The target is a Mor transcription activator domain-containing protein from Streptomyces, possibly a single domain of a longer chain. Its site for this 91-residue minibinder is mostly helical and includes a short loop, with aromatic side chains set among arginines.

Target sequence: MTACEREQREVEIIALYKGGLPVKRLLERFEISTTTLYPLLRRHQVPLRVVTRPESASRRAAAEYERLRSDGMFHYEIAEKFGITPNALYRAVRQRRATESR

Starting binder sequence: MSEMSREELIEFILITLAEFIYALAAKSPSLSEEQKRELRQKALSVESPEDIKRMMEWLKKYLPPSEFEELKRKVIEKAKELEARVRREAA

Computed backbone of the complex, before any changes:
Amino acid sequence: MTACEREQREVEIIALYKGGLPVKRLLERFEISTTTLYPLLRRHQVPLRVVTRPESASRRAAAEYERLRSDGMFHYEIAEKFGITPNALYRAVRQRRATESR
Amino acid sequence: MSEMSREELIEFILITLAEFIYALAAKSPSLSEEQKRELRQKALSVESPEDIKRMMEWLKKYLPPSEFEELKRKVIEKAKELEARVRREAA
């Protein structure tokens, strides 16, 4: 409630973020959302941690899709193998097919 | 960027629906493991709505009527859900 207490809470959030605490745990522990967290980090010029993007998994899945289908794998099984949703797999396959038809 | 063709959307719907039919039927104690393997091959080979109809006719032969009707109800509901998604995305 006080300005001092608010500042101490913000310092603690920032310290834990810099120390590697997963964002999900930060949100749960401090009962905040990403709409509170990321502006706070920006105001204090805290560099954001690098996040591995699932796009590389989608690209790899699309590259193997036709082979895995011919080997007898279902679409949802291929999606599960690469850790993506069936819809994400579908989009990646469509995008790859569009590129190859040039 | 290239746009998704209507044919590609229909392909995804058919694939999704065939795999859903298999998942429902595979839970049935009324089908043998050999019959489930045969159904899986049919699902992998789906290319048209007629192939979906053939899968359902095959299931009707081997499932008790009450199991088939329940499965059919769920399949129709899923198909409507998928069609509605396509209509929204095509608009």
């Amino acid at each position: 409630m006080t300005a001092c207490e608010r500042e101490q809470r913000e310092v603690e959030i920032i310290a834990l973020y810099k120390g590697g605490l997963p964002v999900k745990r930060l949100l749960e522990r401090f009962e905040i959302s990403t709409t509170t967290l990321y502006p706070l980090l920006r105001r204090h010029q805290v560099p954001l941690r690098v996040v591995t993007r699932p796009e590389s998994a989608s690209r790899r899945a699309a590259a193997e899709y036709e082979r895995l289908r011919s080997d007898g794998m279902f679409h949802y099984e291929i999606a599960e193998k690469f850790g993506i949703t069936p819809n994400a797999l579908y989009r990646a396959v469509r995008q790859r097919r569009a590129t190859e038809s040039r | 960027m290239s746009e998704m063709s209507r044919e590609e959307l229909i392909e995804f719907i058919l694939i999704t629906l065939a795999e859903f039919i298999y998942a429902l039927a595979a839970k049935s104690p009324s089908l043998s493991e050999e019959q489930k393997r045969e159904l899986r091959q049919k699902a992998l080979s789906v290319e048209s709505p007629e192939d979906i109809k053939r899968m359902m006719e095959w299931l009707k032969k081997y499932l008790p009527p009450s199991e088939f009707e329940e499965l059919k109800r769920k399949v129709i509901e899923k198909a409507k859900e998928l069609e509605a998604r396509v209509r929204r995305e095509a608009a």

On the target, the site runs from Tyr65 and Arg69 through the Gly72–Phe74 loop to His75, Tyr76 and Glu77, and continues along a helical stretch from Pro86 to Ala98. All structures and outcomes here are computational predictions, judged at the interface, and none is measured. Each variant is built on and compared with the template, meaning the best design so far, and all substitutions are in the binder.

The first variant is p.Glu3Trp/p.Met4Leu/p.Phe12Tyr/p.Glu19Val, all in helix 1. Glu3 has no stable contact, Met4 rests against target Tyr90 and Arg94, and Phe12 against Tyr90. Glu19 forms a salt bridge with target Arg69, lies against Phe74, His75 and Tyr76, and hydrogen-bonds to the backbone of the latter two. The variant underperforms severely in silico and cannot be placed reliably on the target. Losing Glu19's polar contacts is a plausible cause, though the substitutions cannot be separated.

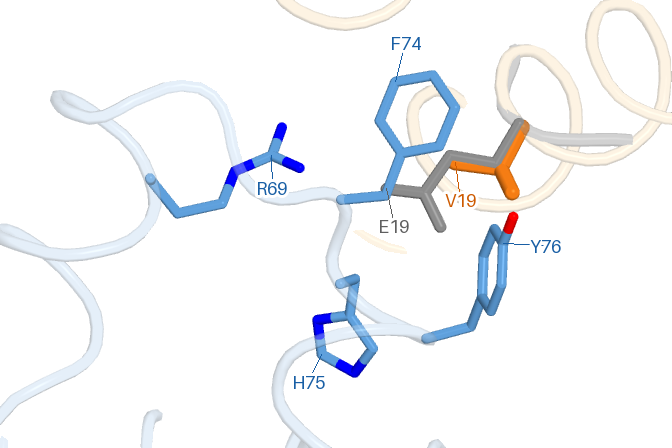
The p.Glu19Val site, overlaid on the template's pose, near target Arg69, Phe74, His75 and Tyr76, with the old side chain gray, the new one orange and target residues blue. Throughout, dashed lines are the polar contacts of just the one model drawn; the text counts only contacts that most of the models share.

In p.Glu19Ile, only the glutamate linking target Arg69 to the His75–Tyr76 backbone changes. Predicted affinity is far lower, and no dependable complex emerges. Isoleucine offers hydrophobic surface but neither charge nor hydrogen-bond acceptors, which suggests that the carboxylate matters.

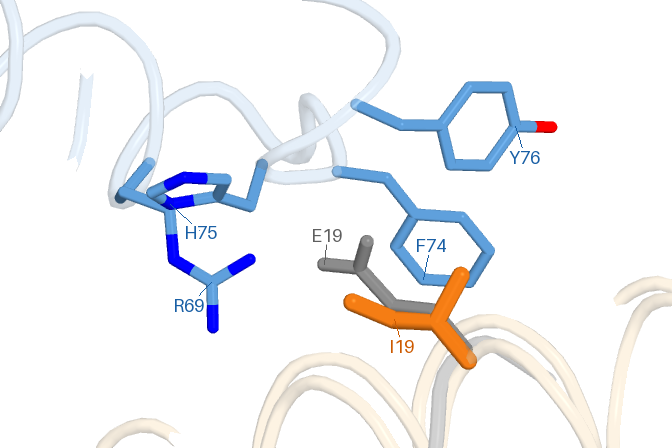
The p.Glu19Ile site, overlaid on the template's pose, with target Arg69, Phe74, His75 and Tyr76.

The variant p.Met4Ile/p.Glu8Gln/p.Ile15Thr/p.Glu19Leu alters Met4, beside target Tyr90 and Arg94; Glu8, which has a backbone-mediated hydrogen bond with Tyr90; Ile15, against His75; and Glu19, the partner of Arg69. The result is a large predicted loss, with the binding mode unresolved. Removing the carboxylate could be enough to explain it, so little can be inferred about the other substitutions.

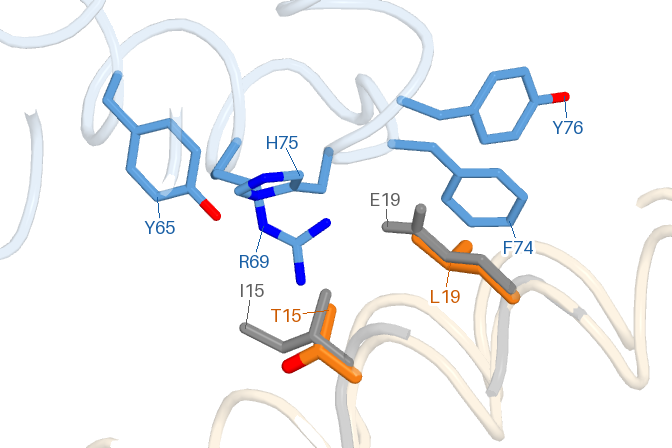
The p.Glu19Leu and p.Ile15Thr sites, overlaid on the template's pose, with target Tyr65, Arg69 and Phe74–Tyr76.

With p.Glu19Tyr, an aromatic ring bearing a hydroxyl replaces the acid that meets target Arg69 and Phe74–Tyr76. This is predicted to be highly damaging, and the binder's position becomes uncertain. A bulky, neutral side chain apparently cannot stand in for the carboxylate, even when it can form hydrogen bonds.

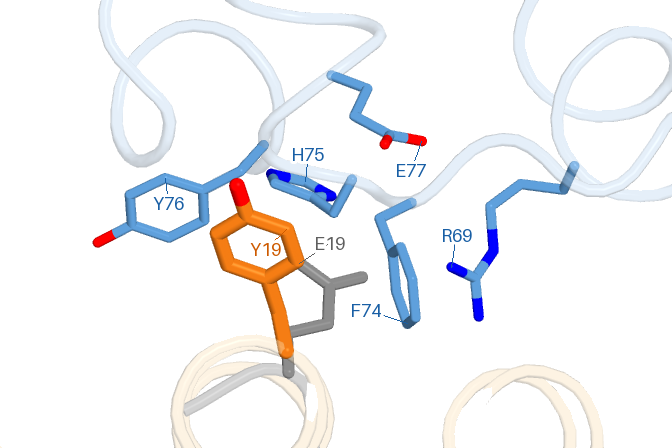
The p.Glu19Tyr site with target Arg69 and Phe74–Glu77.

In helix 2, p.Ala43Met lengthens a small side chain that touches target Phe74. It underperforms by a wide margin in silico, yielding no trustworthy arrangement of the chains. There is probably too little room beside the ring for a methionine.

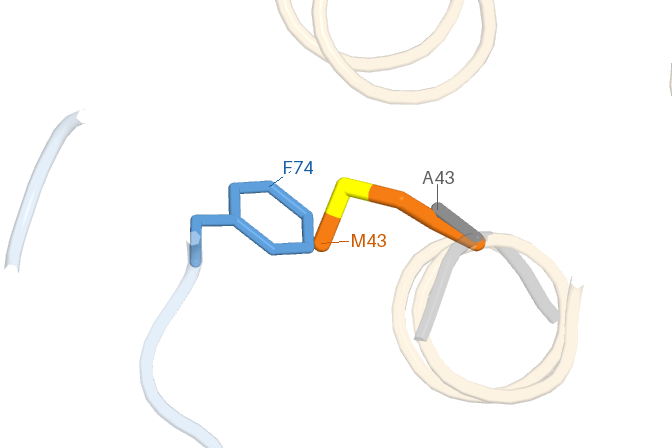
The p.Ala43Met site, overlaid on the template's pose, with target Phe74.

On its own, p.Met4Ile puts a shorter, branched side chain in place of the methionine lying against target Tyr90 and Arg94. The predicted gain is large, and this variant becomes the template. Ile4 has no stable contact with the target, but binder Arg85 in helix 4 now hydrogen-bonds to target Asn87, while also approaching the like-charged Arg91. In this model, binder Ser5, Glu8 and Leu9 meet the target's Tyr90–Arg94 face. The benefit may therefore come from a small change in how the binder sits, one that evidently cannot make up for the accompanying substitutions in the earlier variant carrying Ile4.

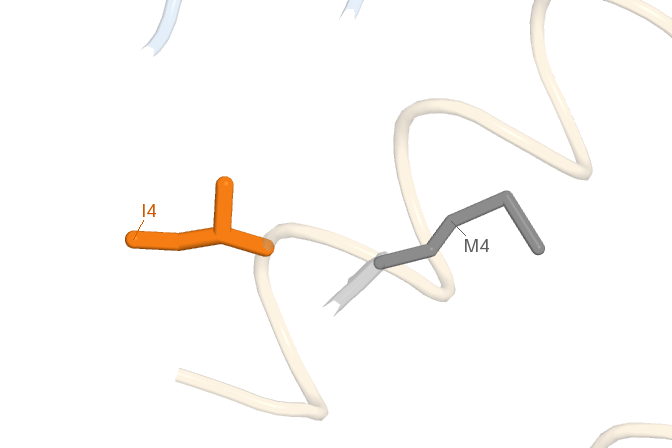
The p.Met4Ile site, with the previous binder overlaid on the variant's pose and no target residue near enough to draw.

The substitution p.Lys53Glu reverses a charge in helix 3, at a position with no persistent target contact. Predicted affinity is lower. Glu53 makes no contact either, and binder Arg85 is no longer close to target Arg91. Separating like charges should not hurt, so the contacts leave this result unexplained.

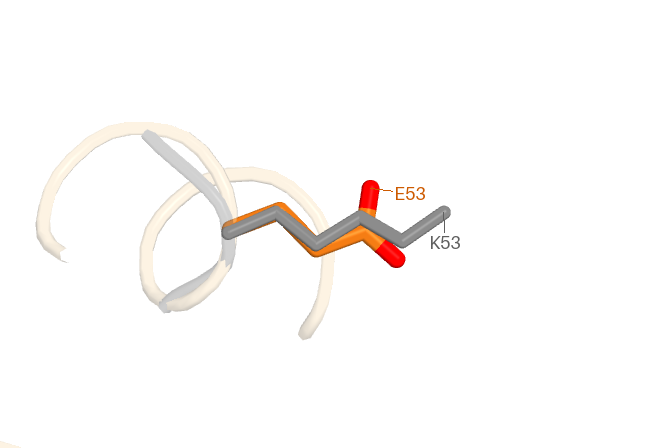
The p.Lys53Glu site, with no target residue within drawing range.

Next, p.Leu9Ile/p.Ile15Asp/p.Leu44Val/p.Arg85Trp reaches across the interface. Leu9 touches target Tyr90, Ile15 touches Arg69 and His75, Leu44 covers Gly72 and Phe74, and Arg85 bonds to Asn87 near Arg91. The combination is predicted to be very damaging, and its placement is unreliable. Asp15 brings charge into a packing position and Val44 has less reach toward the loop; either could contribute, but neither is isolated.

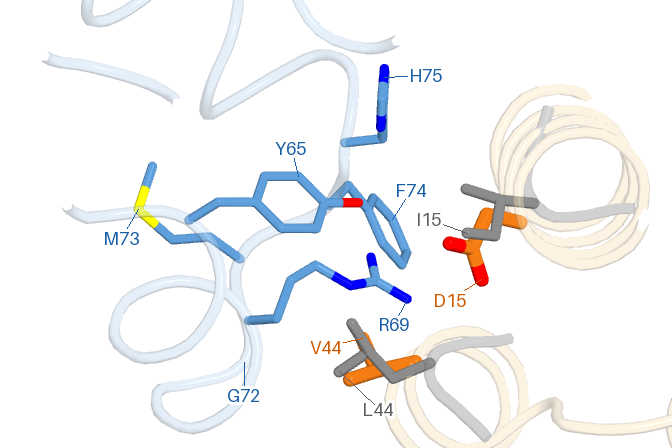
The p.Leu44Val and p.Ile15Asp sites with target Tyr65, Arg69 and Gly72–His75.

In the template, Phe12 nestles among target His75, Pro86 and Tyr90, and p.Phe12Leu exchanges its ring for an aliphatic branch. A large predicted loss follows, with no well-defined complex. Hydrophobicity alone seems insufficient here: the broad, flat ring probably spans the two parts of the site in a way leucine cannot.

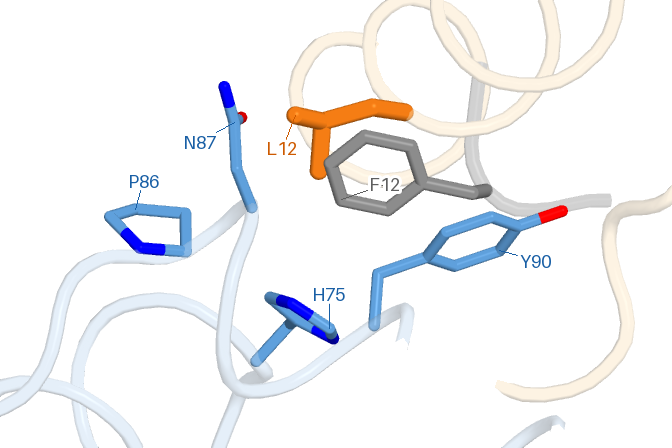
The p.Phe12Leu site with target His75, Pro86, Asn87 and Tyr90.

The variant p.Tyr22Thr shrinks a helix 1 residue that leans on target Phe74. It underperforms the template in silico. Thr22 still reaches Phe74, and binder Arg85 moves away from target Arg91. The smaller side chain likely covers less of the phenylalanine ring, preserving the contact in a poorer form.

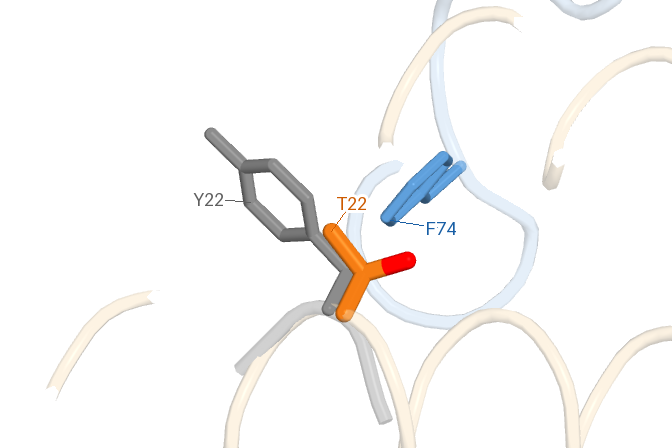
The p.Tyr22Thr site with target Phe74.

In p.Phe12Leu/p.Glu19Asp/p.Tyr22Glu/p.Arg40Met, the changes fall on Phe12, among target His75, Pro86 and Tyr90; Glu19, paired with Arg69; Tyr22, on Phe74; and Arg40. That helix 2 arginine hydrogen-bonds to the target's Gly72 backbone, lies along Phe74 and forms a salt bridge with Glu77. Predicted affinity falls sharply, and the docking is unresolved. Since Leu12 alone has a similar effect, this does not establish whether the shorter aspartate could serve at position 19.

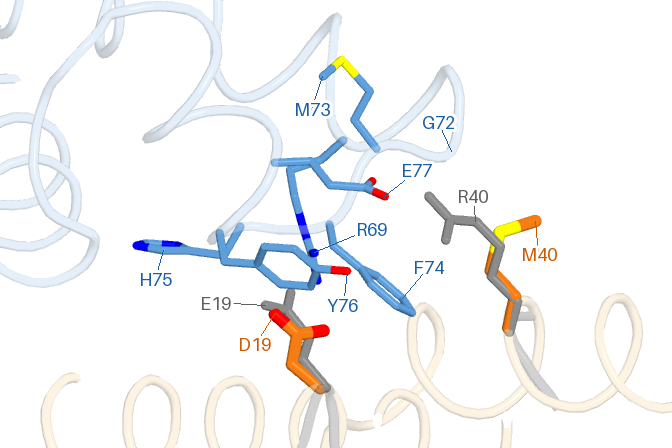
The p.Glu19Asp and p.Arg40Met sites, overlaid on the template's pose, with target Arg69 and Gly72–Glu77.

With p.Ile15Val, the side chain against target Arg69 and His75 loses one carbon. The outcome is a predicted loss. Val15 keeps both neighbours, but binder Arg85 loses its hydrogen bond to target Asn87 and its proximity to Arg91. Looser filling at position 15 may let the binder shift enough to affect that distant contact.

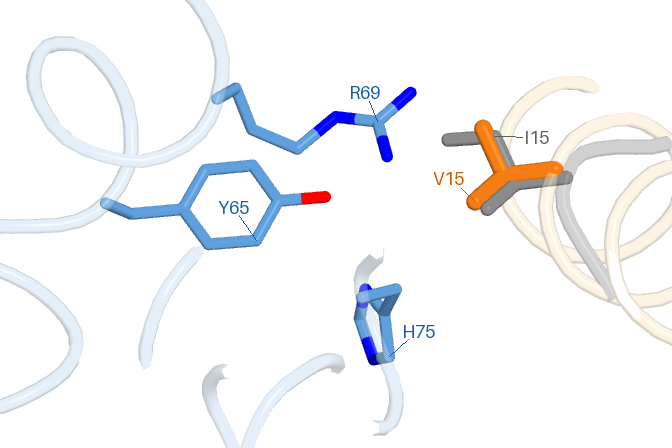
The p.Ile15Val site with target Tyr65, Arg69 and His75.

The substitution p.Glu19Met places a flexible side chain of similar length where glutamate engages target Arg69 and the His75–Tyr76 backbone. Predicted affinity is much lower, and no credible binding mode is found. Together with the isoleucine and tyrosine results, this points to the carboxylate, more than shape, as the essential feature.

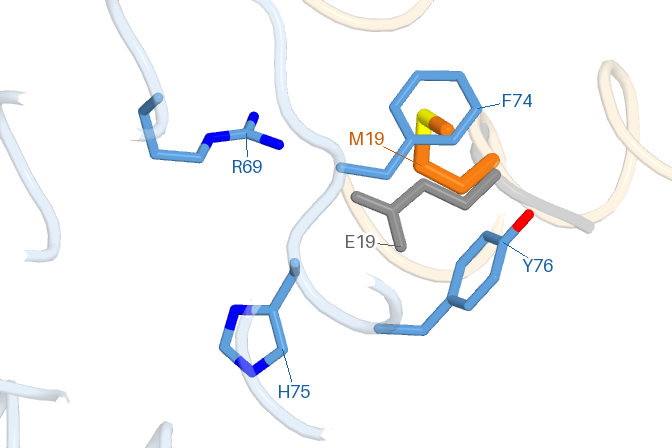
The p.Glu19Met site, overlaid on the template's pose, with target Arg69, Phe74, His75 and Tyr76.

The variant p.Ser5Glu/p.Glu8Asp/p.Leu9Asp/p.Arg40Lys changes Ser5, hydrogen-bonded to target Arg94; Glu8, resting on Arg94; Leu9, against Tyr90; and Arg40, which engages Gly72, Phe74 and Glu77. It heavily underperforms in silico. Asp8 still touches Arg94, but Glu5 and Asp9 have no lasting contacts. Lys40 retains only Phe74, and binder Arg85 leaves target Asn87 and Arg91. The losses are spread across the interface, and the added acids form no new salt bridges to offset them.

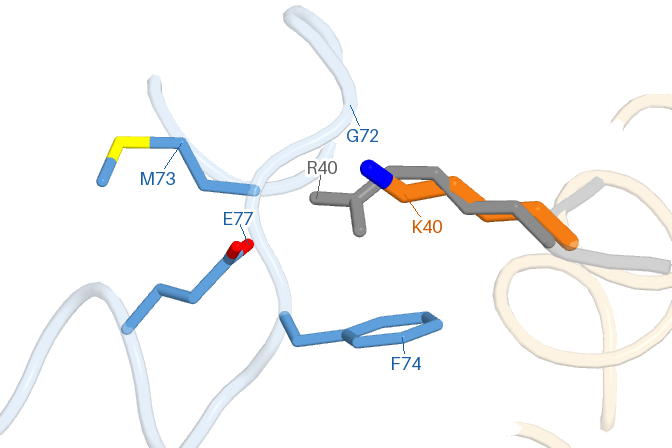
The p.Arg40Lys site with target Gly72, Met73, Phe74 and Glu77.

In p.Ile4Leu/p.Phe12Leu/p.Arg40Met/p.Arg85Lys, Ile4 starts without a stable contact, Phe12 sits among target His75, Pro86 and Tyr90, Arg40 holds the loop and Glu77, and Arg85 bonds to Asn87. The set is predicted to be strongly damaging, leaving the binder's orientation in doubt. Leu12 could account for this by itself, although Met40 also lacks the chemistry for arginine's polar contacts.

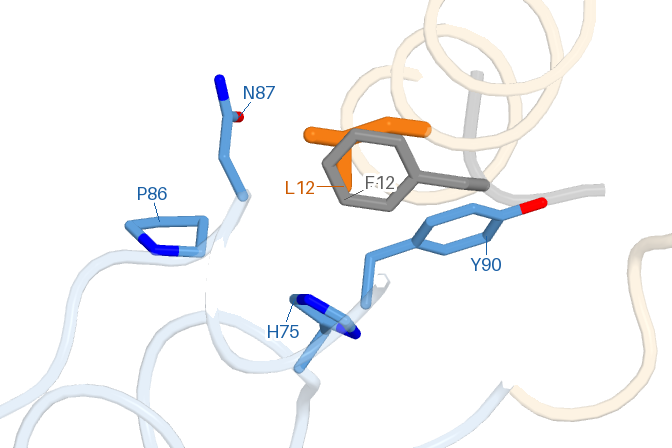
The p.Phe12Leu site in this combination, with target His75, Pro86, Asn87 and Tyr90.

The variant p.Glu8Asp/p.Leu9Gln/p.Ile10Tyr/p.Arg40Lys replaces Glu8 at target Arg94, Leu9 at Tyr90, the non-contacting Ile10, and Arg40 at Gly72, Phe74 and Glu77. The predicted loss is large. Asp8 stays on Arg94, Gln9 makes a backbone-mediated hydrogen bond with Tyr90, and Tyr10 makes no steady contact. Lys40 keeps Phe74 and the Glu77 salt bridge but misses the Gly72 backbone. Binder Glu19 also loses its packing against target Tyr76, and binder Arg85 leaves Asn87 and Arg91. Both Lys40 models lack the Gly72 bond, hinting that arginine's forked guanidinium is better at serving several partners, though other substitutions confound the comparison.

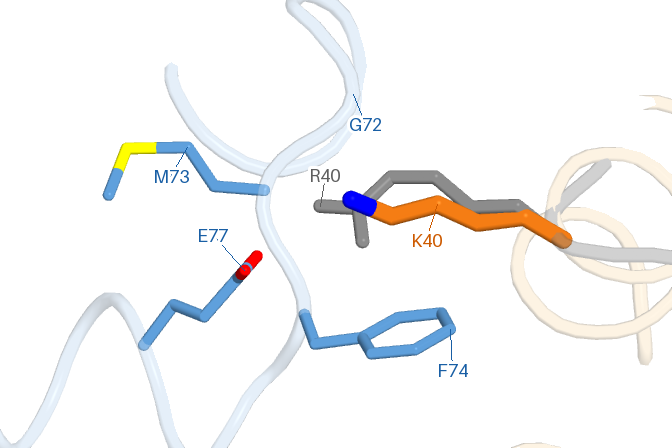
The p.Arg40Lys site in this combination, with target Gly72, Met73, Phe74 and Glu77.

In p.Glu8Met/p.Lys42Leu/p.Leu44Met/p.Trp58Phe, Glu8 begins against target Arg94 and Leu44 against Gly72 and Phe74, while Lys42 and Trp58 have no stable target contacts. This variant outperforms the template in silico and takes its place. Met8 spreads over target Val93, Arg94 and Arg97, and Met44 adds Arg69 and Met73 to the leucine's contacts. Leu42 and Phe58 remain out of contact. Flexible methionines plausibly suit the loop surface and the aliphatic stems of the arginines, but no substitution can be credited individually.

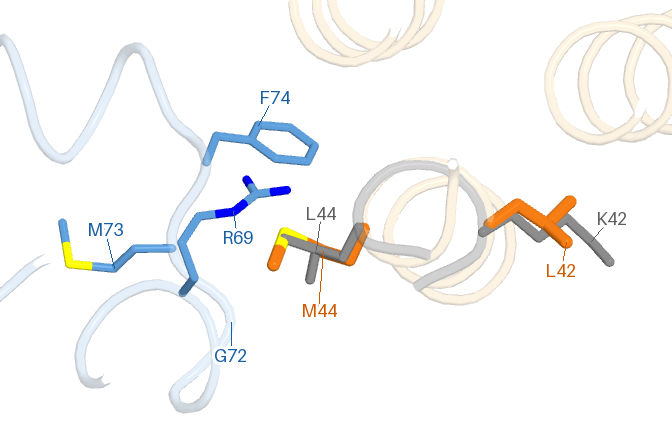
The p.Leu44Met and p.Lys42Leu sites with target Arg69, Gly72, Met73 and Phe74.

The variant p.Met8Ile/p.Glu11Arg/p.Phe12Arg/p.Glu19Phe alters Met8, over target Val93, Arg94 and Arg97; Glu11, salt-bridged to Arg97; Phe12, among His75, Pro86 and Tyr90; and Glu19, at Arg69 and Phe74–Tyr76. Predicted affinity is far lower, with no reliable fit to the target. Both salt-bridging glutamates and the Phe12 ring are gone, and the new arginines face an already basic surface, so several causes are likely.

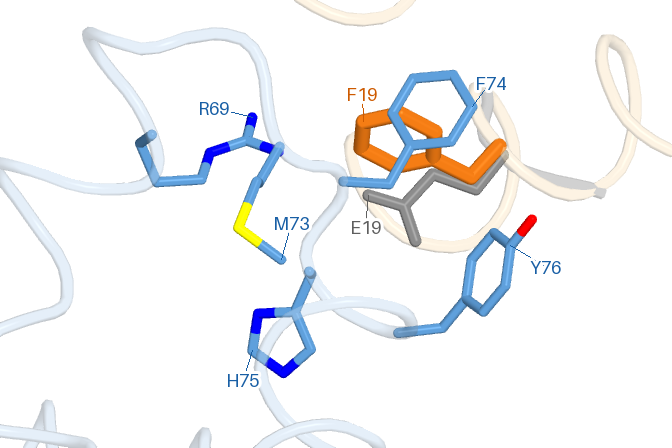
The p.Glu19Phe site, overlaid on the template's pose, with target Arg69 and Met73–Tyr76.

With p.Met8Glu/p.Phe12Leu/p.Arg40Lys/p.Met44Leu, the methionines at target Val93, Arg94 and Arg97 and at Arg69 and the loop revert to their starting residues. Phe12, beside target Tyr90, and Arg40, paired with Glu77, change too. The variant underperforms badly in silico, and its pose is indeterminate. Glu8 and Leu44 were compatible with a bound model before, so suspicion falls mainly on Leu12 and perhaps Lys40, and the methionines' separate value stays unknown.

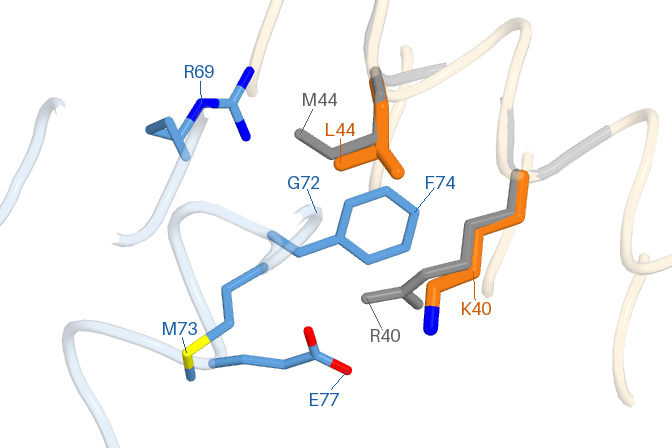
The p.Met44Leu and p.Arg40Lys sites, overlaid on the template's pose, with target Arg69, Gly72–Phe74 and Glu77.

The best design overall carries p.Met4Ile/p.Glu8Met/p.Lys42Leu/p.Leu44Met/p.Trp58Phe. It far outperforms the starting binder in silico, and its interface is predicted with confidence.

Final binder sequence: MSEISREMLIEFILITLAEFIYALAAKSPSLSEEQKRELRQLAMSVESPEDIKRMMEFLKKYLPPSEFEELKRKVIEKAKELEARVRREAA

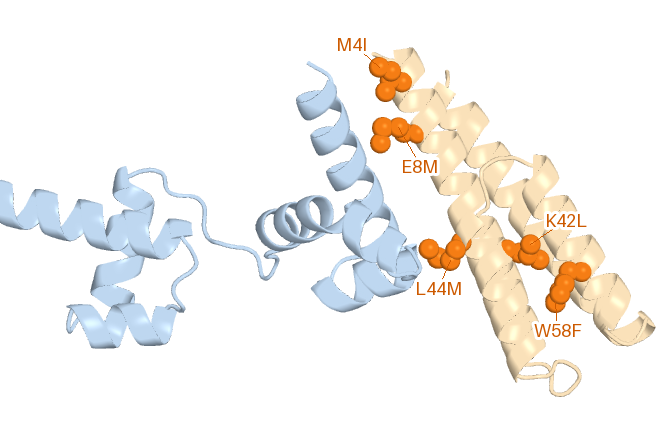
The whole final complex, with the target pale blue, the binder pale orange and side chains that differ from the start shown as orange spheres.

For this target, the predictions most clearly favor a glutamate at binder position 19, pairing with target Arg69 and the His75–Tyr76 backbone, and a phenylalanine at 12, filling the space among His75, Pro86 and Tyr90. Around target Phe74 they favor a large aromatic at 22 and a small residue at 43, while isoleucine suits position 15 against Arg69 and His75. Isoleucine is also preferred to methionine at 4, apparently for an indirect reason.

With less certainty, because the evidence comes from combined substitutions, the models favor arginine at 40 for target Gly72 and Glu77, glutamate at 11 for Arg97, leucine at 9 for Tyr90, arginine at 85 for Asn87, and long, flexible hydrophobic side chains at 8 and 44. They argue against neutralizing Glu19, trimming Phe12, Ile15 or Tyr22, crowding position 43, or assuming that a residue outside the interface, such as Lys53, can be changed freely.